Side-chain swaps in a minibinder against a Lactobacillaceae acyltransferase

Target acyltransferase, possibly one domain of the full protein: MPRFSDSITILDQIEIYLSTLIKMIRGFLLYVTTPHAKPLIFVGRHVQIMNRQYLHIETKVKFEDCCEIQGLSTNGLHFGKGVTIGRGVQIRPSSYYGVGHIGYGFIIGENSSIGPGGFIGCAGKVQINKNVMIGPNVTIIAENHHFHSANKSIKAQGVFQKGITINPRLHN

Starting binder, 84 residues: METEEERRRREEVEEVARDLAEFSEDMLEDFLHHLRRVRRRRDDDGDDGDDDDDEAVEDLESAMMLLVMVLRAVFMLAYLAAIS

The predicted pose of the binder on its target:
Amino acid sequence: MPRFSDSITILDQIEIYLSTLIKMIRGFLLYVTTPHAKPLIFVGRHVQIMNRQYLHIETKVKFEDCCEIQGLSTNGLHFGKGVTIGRGVQIRPSSYYGVGHIGYGFIIGENSSIGPGGFIGCAGKVQINKNVMIGPNVTIIAENHHFHSANKSIKAQGVFQKGITINPRLHN
Amino acid sequence: METEEERRRREEVEEVARDLAEFSEDMLEDFLHHLRRVRRRRDDDGDDGDDDDDEAVEDLESAMMLLVMVLRAVFMLAYLAAIS
């Protein structure tokens, strides 16, 4: 057994510990700059958060590296206790073109997660209930369409205010 | 004479302290278990690990325990300052 194998393993653990500590420091800075946040937030590298006043962050929330979170929304972004937002996840409530088109926002319940590379378009309401594990590269888009055309599904007119709700499944 | 708002604030501070302690203890336990696994593998392989290596590992364990306690205290002080 090579001697360096054991030394590399110890150094790997020290690196993980230091990385976690740095994420906690970034999370503390997010906490003190976000009025509706609770402490013990973990923030990875290159996380971009805009309009923090609309974020509601419970304790133990993790934002992994390279997340892009746009906060501007009518009902805010609500992150439940212990939520993990995976690497490179983008959450965008507002339309790119929307003068006056501020999207609804997003709710993710306790202990739920969004896998790496996910995209949440929450112009309409996106609600992820507790204990939901969303896999990598999942795109969820909820449109906040007011009635403007009758050539789409008639039932869709009655749900434009509700958006999309994702509940836990009893499979693994 | 504690008001209801003061009680809620104290309870929130206590919850943060418990969450921080739980997280830091879990992280420390993971480190210590990993360190002890590495040492046990050296002993099983028949490597000529000696008593000096055992003392170094024990010193590292003690230093890490102390570091975690200090960092936990520093975090709580920063948190208390932020809410004052």

The site was a largely hydrophobic helical surface running from target D6 to Y31, together with nearby strand and loop residues such as P39, L40, F42, K60 and K81. The binder laid two helices on it, with helix 1 supplying F23, M27, F31, H34 and L35, and helix 2 supplying L60, M64, L71 and F75. At one edge, binder E15 and E22 formed salt bridges with target K81 and K60.

All structures and effects reported here were computed by prediction, and none was measured. Each variant was built on the running best and compared with it, and swaps always name binder residues.

1. L71N replaced a helix 2 leucine that packed against target L21. Computed binding went up sharply, and the variant became the running best. N71 still lay against L21, while binder M27 lost its contact with target T20. Asparagine is similar in size to leucine but polar, so it is no obvious match for a hydrophobic neighbor, and the contacts did not explain the gain.

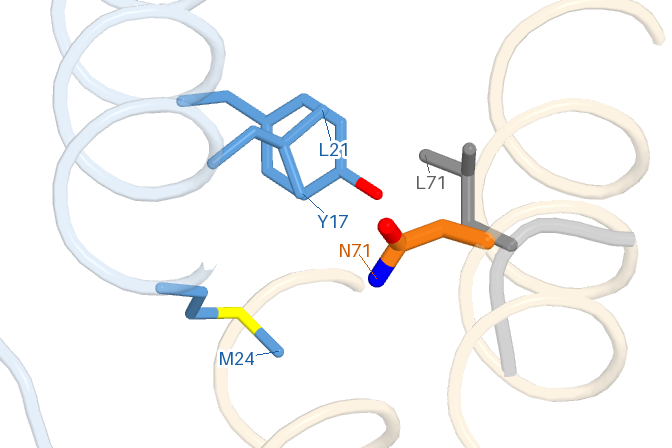
L71N is shown with the old side chain in gray, the new one in orange, and target Y17, L21 and M24 in blue. Dashes in these pictures mark polar contacts in a single prediction; a bond that most other predictions lack is treated as absent in the text.

2. H34Y changed a helix 1 histidine that, in the running best, only grazed target T9 and I10. The variant ranked higher, and the swap was carried forward. Y34 packed against target T9 and Q13, probably because its larger ring reached further across the target helix. Elsewhere, binder N71 gained a hydrogen bond to target Y17 and binder E12 one to target Y31, while binder E15 and F75 lost contacts, so the benefit may not have been purely local.

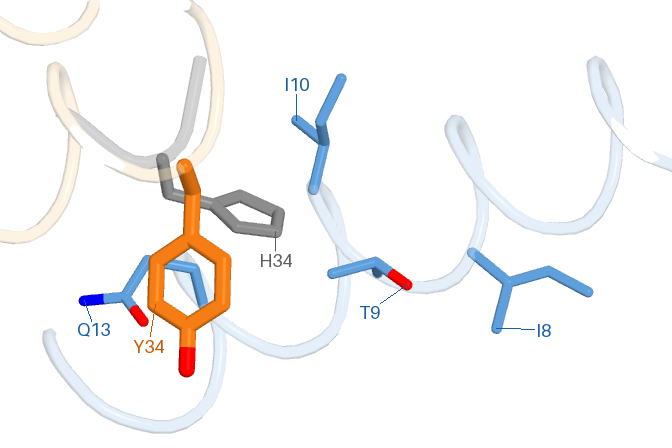
H34Y is shown beside target T9, I10 and Q13.

3. F23M/M64L/A81P altered both helices. Binder F23 sat among target Y17, T20, M24 and F42, binder M64 lay against Y17, and binder A81 had no consistent contact. The variant was predicted to bind far more weakly and was dropped. It could not be placed reliably on the target. Loss of the aromatic ring, a reshaped contact with Y17 and a helix-breaking proline were all possible causes.

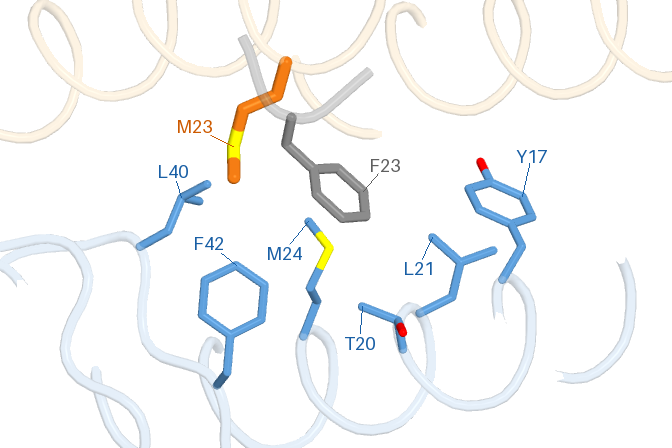
F23M is shown near target Y17, T20, M24 and F42, with the variant overlaid on the earlier pose.

4. F31K put lysine in place of a helix 1 phenylalanine that rested on target I10 and Q13. Computed binding fell steeply, and F31 stayed. No dependable binding mode emerged. The swap probably removed a broad nonpolar surface from I10 and put a charge where it would be costly to bury.

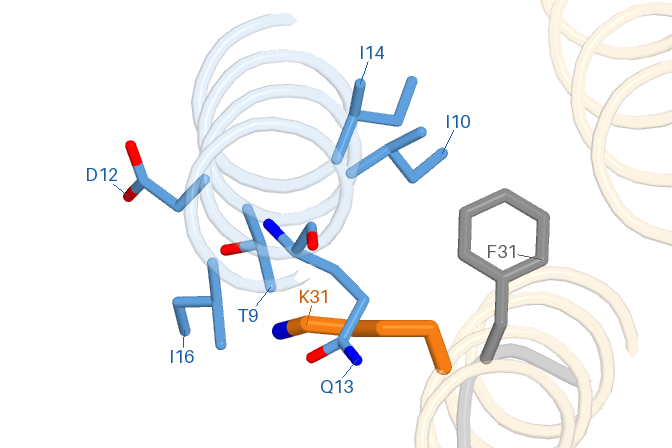
F31K is shown near target I10, Q13 and I14, with the variant overlaid on the earlier pose.

5. L35V/V38R/L67A changed binder residues that touched target I10, D6 and Y17, respectively. This combination ranked lower and was set aside. R38 formed a salt bridge with D6 and also reached I10, but V35 lost its hold on the target and A67 only brushed Y17. The hydrogen bond from binder N71 to Y17 also disappeared. Shortening two hydrophobic side chains may have cost more than the new charge pair returned, though no swap was tested alone.

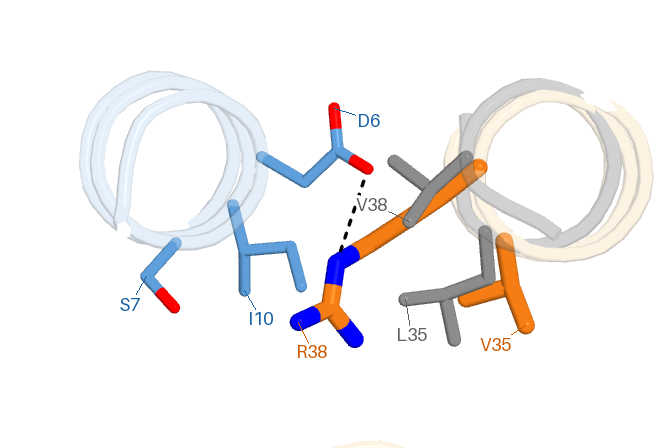
V38R and L35V are shown with target D6, S7 and I10.

6. D53I replaced a helix 2 aspartate that made only marginal contact with target R3. The swap was expected to reduce affinity greatly and was not kept. The prediction gave no trustworthy pose, a larger effect than so faint a contact could explain. The aspartate may have offered a longer-range attraction to R3, or helped stabilize the start of its own helix.

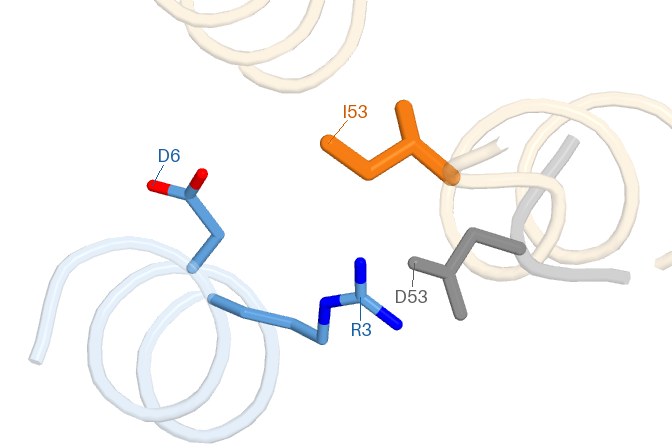
D53I is shown near target R3 and D6, with the variant overlaid on the earlier pose.

7. L35Y introduced tyrosine at a helix 1 leucine that packed against target I10. The variant ranked far lower, so L35 remained. Its position on the target was uncertain. With the shorter valine having lost contact in variant 5, this suggested a snug space that suited leucine and could not take a rigid ring with a hydroxyl.

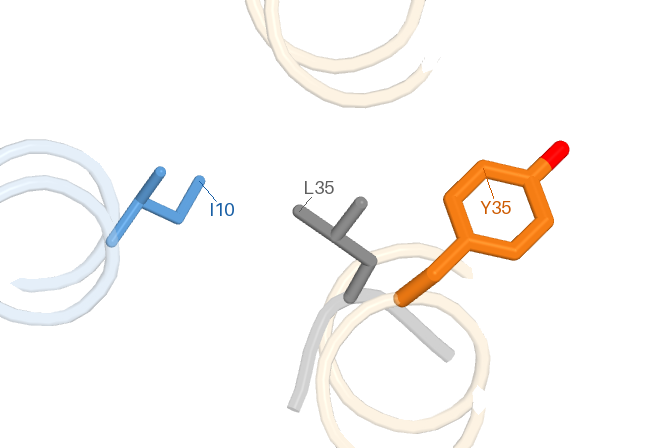
L35Y is shown beside target I10, with the variant overlaid on the earlier pose.

8. L35M/R42I/D53A changed the leucine on target I10 and two charged binder residues, R42 and D53, which lightly touched target D6 and R3. Together the swaps were predicted to weaken binding severely, and they were discarded. The binder adopted a different pose, in which none of the three new residues held a steady contact. Losing leucine's shape or the charges facing D6 and R3 may have loosened this end of the interface.

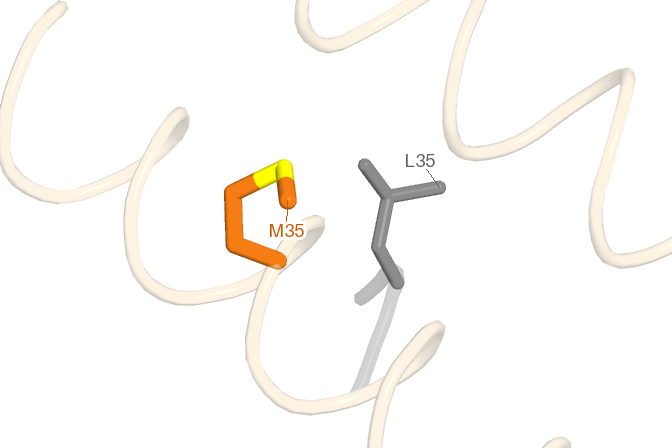
L35M is shown with the old binder overlaid on the new pose and no target residue close enough to draw.

9. F23M/M64L/V68A replaced the ring that lay among target Y17, T20, M24 and F42, along with two helix 2 residues that touched Y17. Computed binding dropped a long way, leaving the running best unchanged. The complex could not be modelled with confidence. This variant shared F23M/M64L with variant 3 but had no proline, so a broken helix was not needed to explain such a loss.

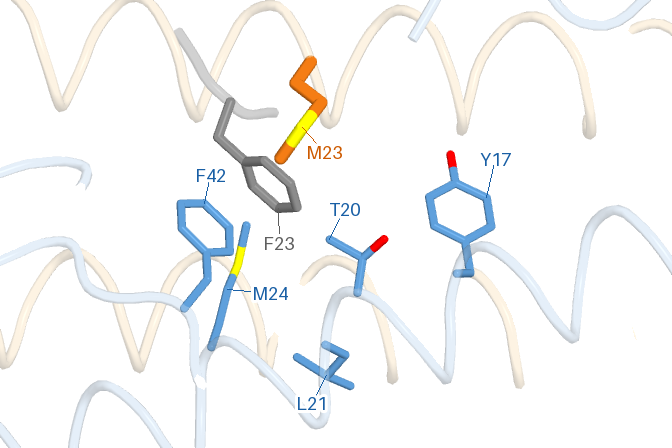
F23M is shown with target Y17, T20, L21, M24 and F42.

10. N71G/F75P/A78Y changed three positions along helix 2. Binder N71 hydrogen-bonded to target Y17 and touched L21, binder F75 packed against target M24 and I25, and binder A78 faced target F28. The variant was predicted to bind much more weakly and was rejected. No reliable pose was found. Glycine and proline both destabilize helices, and tyrosine may have crowded F28, but these effects could not be separated.

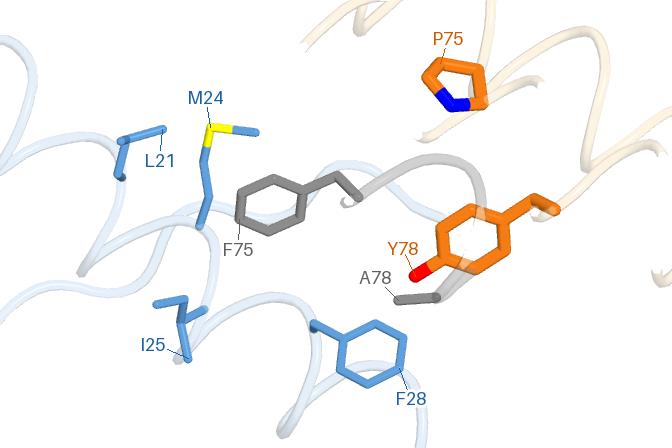
A78Y and F75P are shown near target M24, I25 and F28, with the variant overlaid on the earlier pose.

11. F23M, on its own, replaced the phenylalanine that contacted target Y17, T20, M24 and F42. It ranked far lower, and F23 was retained. M23 kept M24 and F42 but no longer reached Y17 or T20. A slim, flexible side chain apparently could not span the patch as the flat ring did. This swap alone could therefore account for much of the loss in variants 3 and 9.

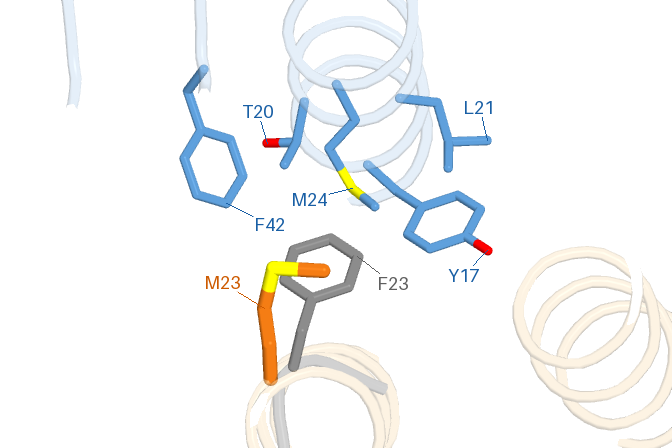
F23M is shown among target Y17, T20, M24 and F42.

12. D19S/Y34F/A78I changed three contacts. Binder D19 touched target L40 and formed a salt bridge with K60, binder Y34 lay on target T9 and Q13, and binder A78 met target F28. Computed binding went down heavily, and none of the swaps was kept. S19 hydrogen-bonded to target T59 and still touched K60, but the salt bridge was gone. F34 kept its packing and added target I10, while I78 stayed against F28. The lost charge pair, the missing tyrosine hydroxyl or the added bulk at position 78 could each have contributed.

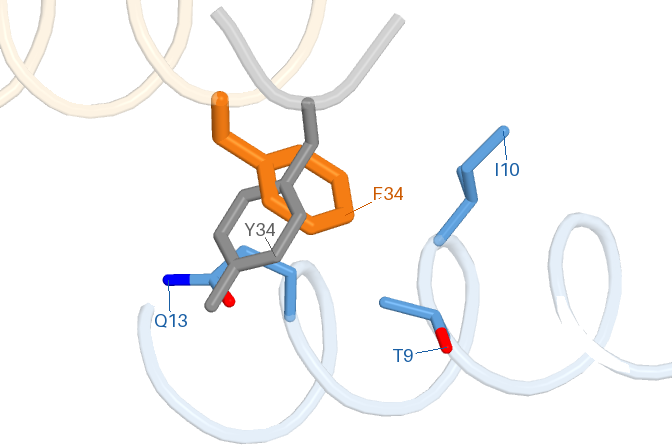
Y34F is shown with target T9, I10 and Q13.

13. R42A shortened a helix 1 arginine that just reached target D6. Computed binding was essentially unchanged, and the running best kept R42. A42 made no steady contact, so the arginine seemed to contribute little in this design. That pointed more toward L35M or D53A as the cause of the loss in variant 8, although isoleucine at position 42 was never tested alone.

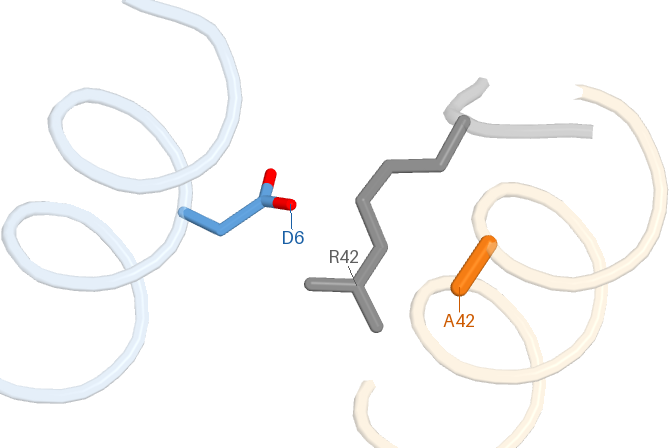
R42A is shown next to target D6.

14. H33R/D52E/E55R changed one residue in helix 1 and two in helix 2, none of them in regular contact with the target. The set was expected to enhance affinity and became the running best. The new side chains had no steady target contacts either. Elsewhere, binder E15 regained its salt bridge with target K81, and binder F23 and M27 picked up target L21 and T20, while binder E12, D19 and F31 lost contacts. The effect was probably indirect, perhaps through helix stability or a less negative overall charge, and no single swap could be credited.

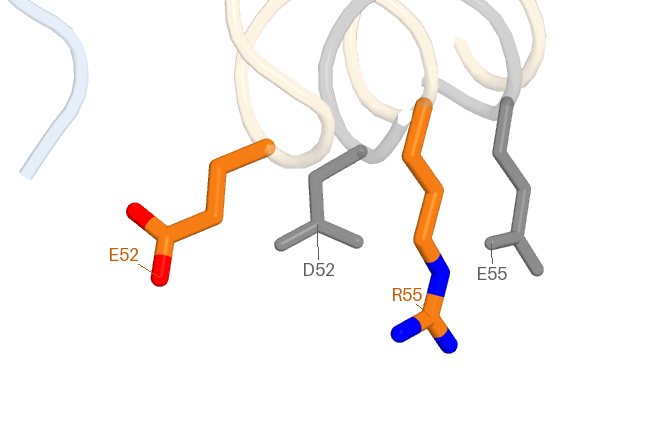
D52E and E55R are shown with no target residue close enough to draw.

15. F23M/L60T/M64L altered three hydrophobic contacts. Binder F23 now touched target T20, L21, M24 and F42, binder L60 sat among target S7, I10, L11 and I14, and binder M64 lay on I14 and Y17. The variant ranked far lower and was not adopted. It had no well-defined placement on the target. F23M had already been costly alone, and a small polar threonine probably filled the space around L60 poorly.

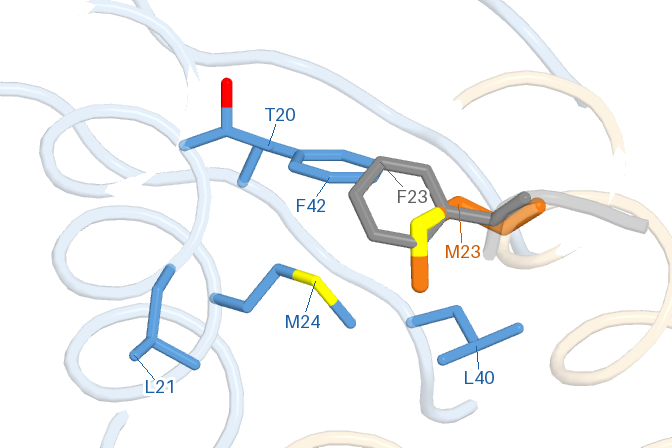
F23M is shown near target T20, L21, M24 and F42.

The overall best was variant 14, which carried H33R/H34Y/D52E/E55R/L71N. It had a confidently modelled interface and was predicted to bind far more tightly than the starting design.

Final binder: METEEERRRREEVEEVARDLAEFSEDMLEDFLRYLRRVRRRRDDDGDDGDDEDDRAVEDLESAMMLLVMVNRAVFMLAYLAAIS

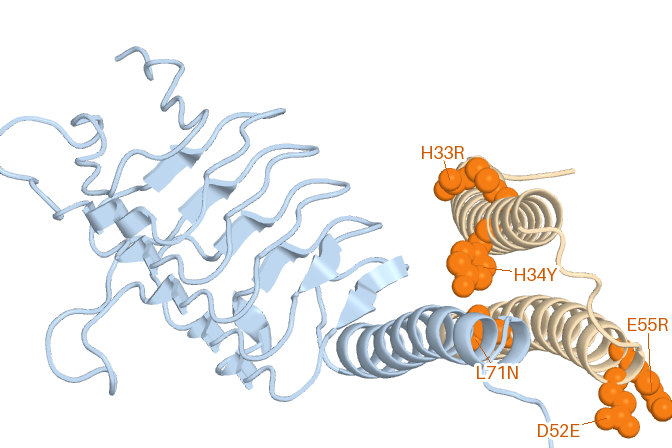
The final complex is shown with the target in pale blue, the binder in pale orange, and side chains that differ from the start as orange spheres.

Against this target, the predictions favored two intact helices covering the hydrophobic surface from target I10 to F28. Single swaps gave the clearest support for phenylalanine at binder position 23, over target T20, L21, M24 and F42, and at 31, over target I10, I14 and Y17. They also favored leucine at 35 against I10 and tyrosine at 34, which in the final model packed on I10 and Q13 and hydrogen-bonded to the backbone of target T9. Asparagine was strongly preferred to leucine at 71, though it held no steady target contact in the final model. Binder L60, M64, L67 and F75 extended the hydrophobic face but were changed only in combinations, so their individual importance remained uncertain.

At the edges, the favored design placed acids opposite target lysines and arginines, with binder E15 facing K81, D19 and E22 facing K60, and D47 facing R3. The predictions also favored aspartate over isoleucine at 53, whereas R42 appeared dispensable when tested. They argued against methionine at 23, lysine at 31 and tyrosine at 35 and, less directly, against shortening the hydrophobic contacts or putting glycine or proline into helix 2.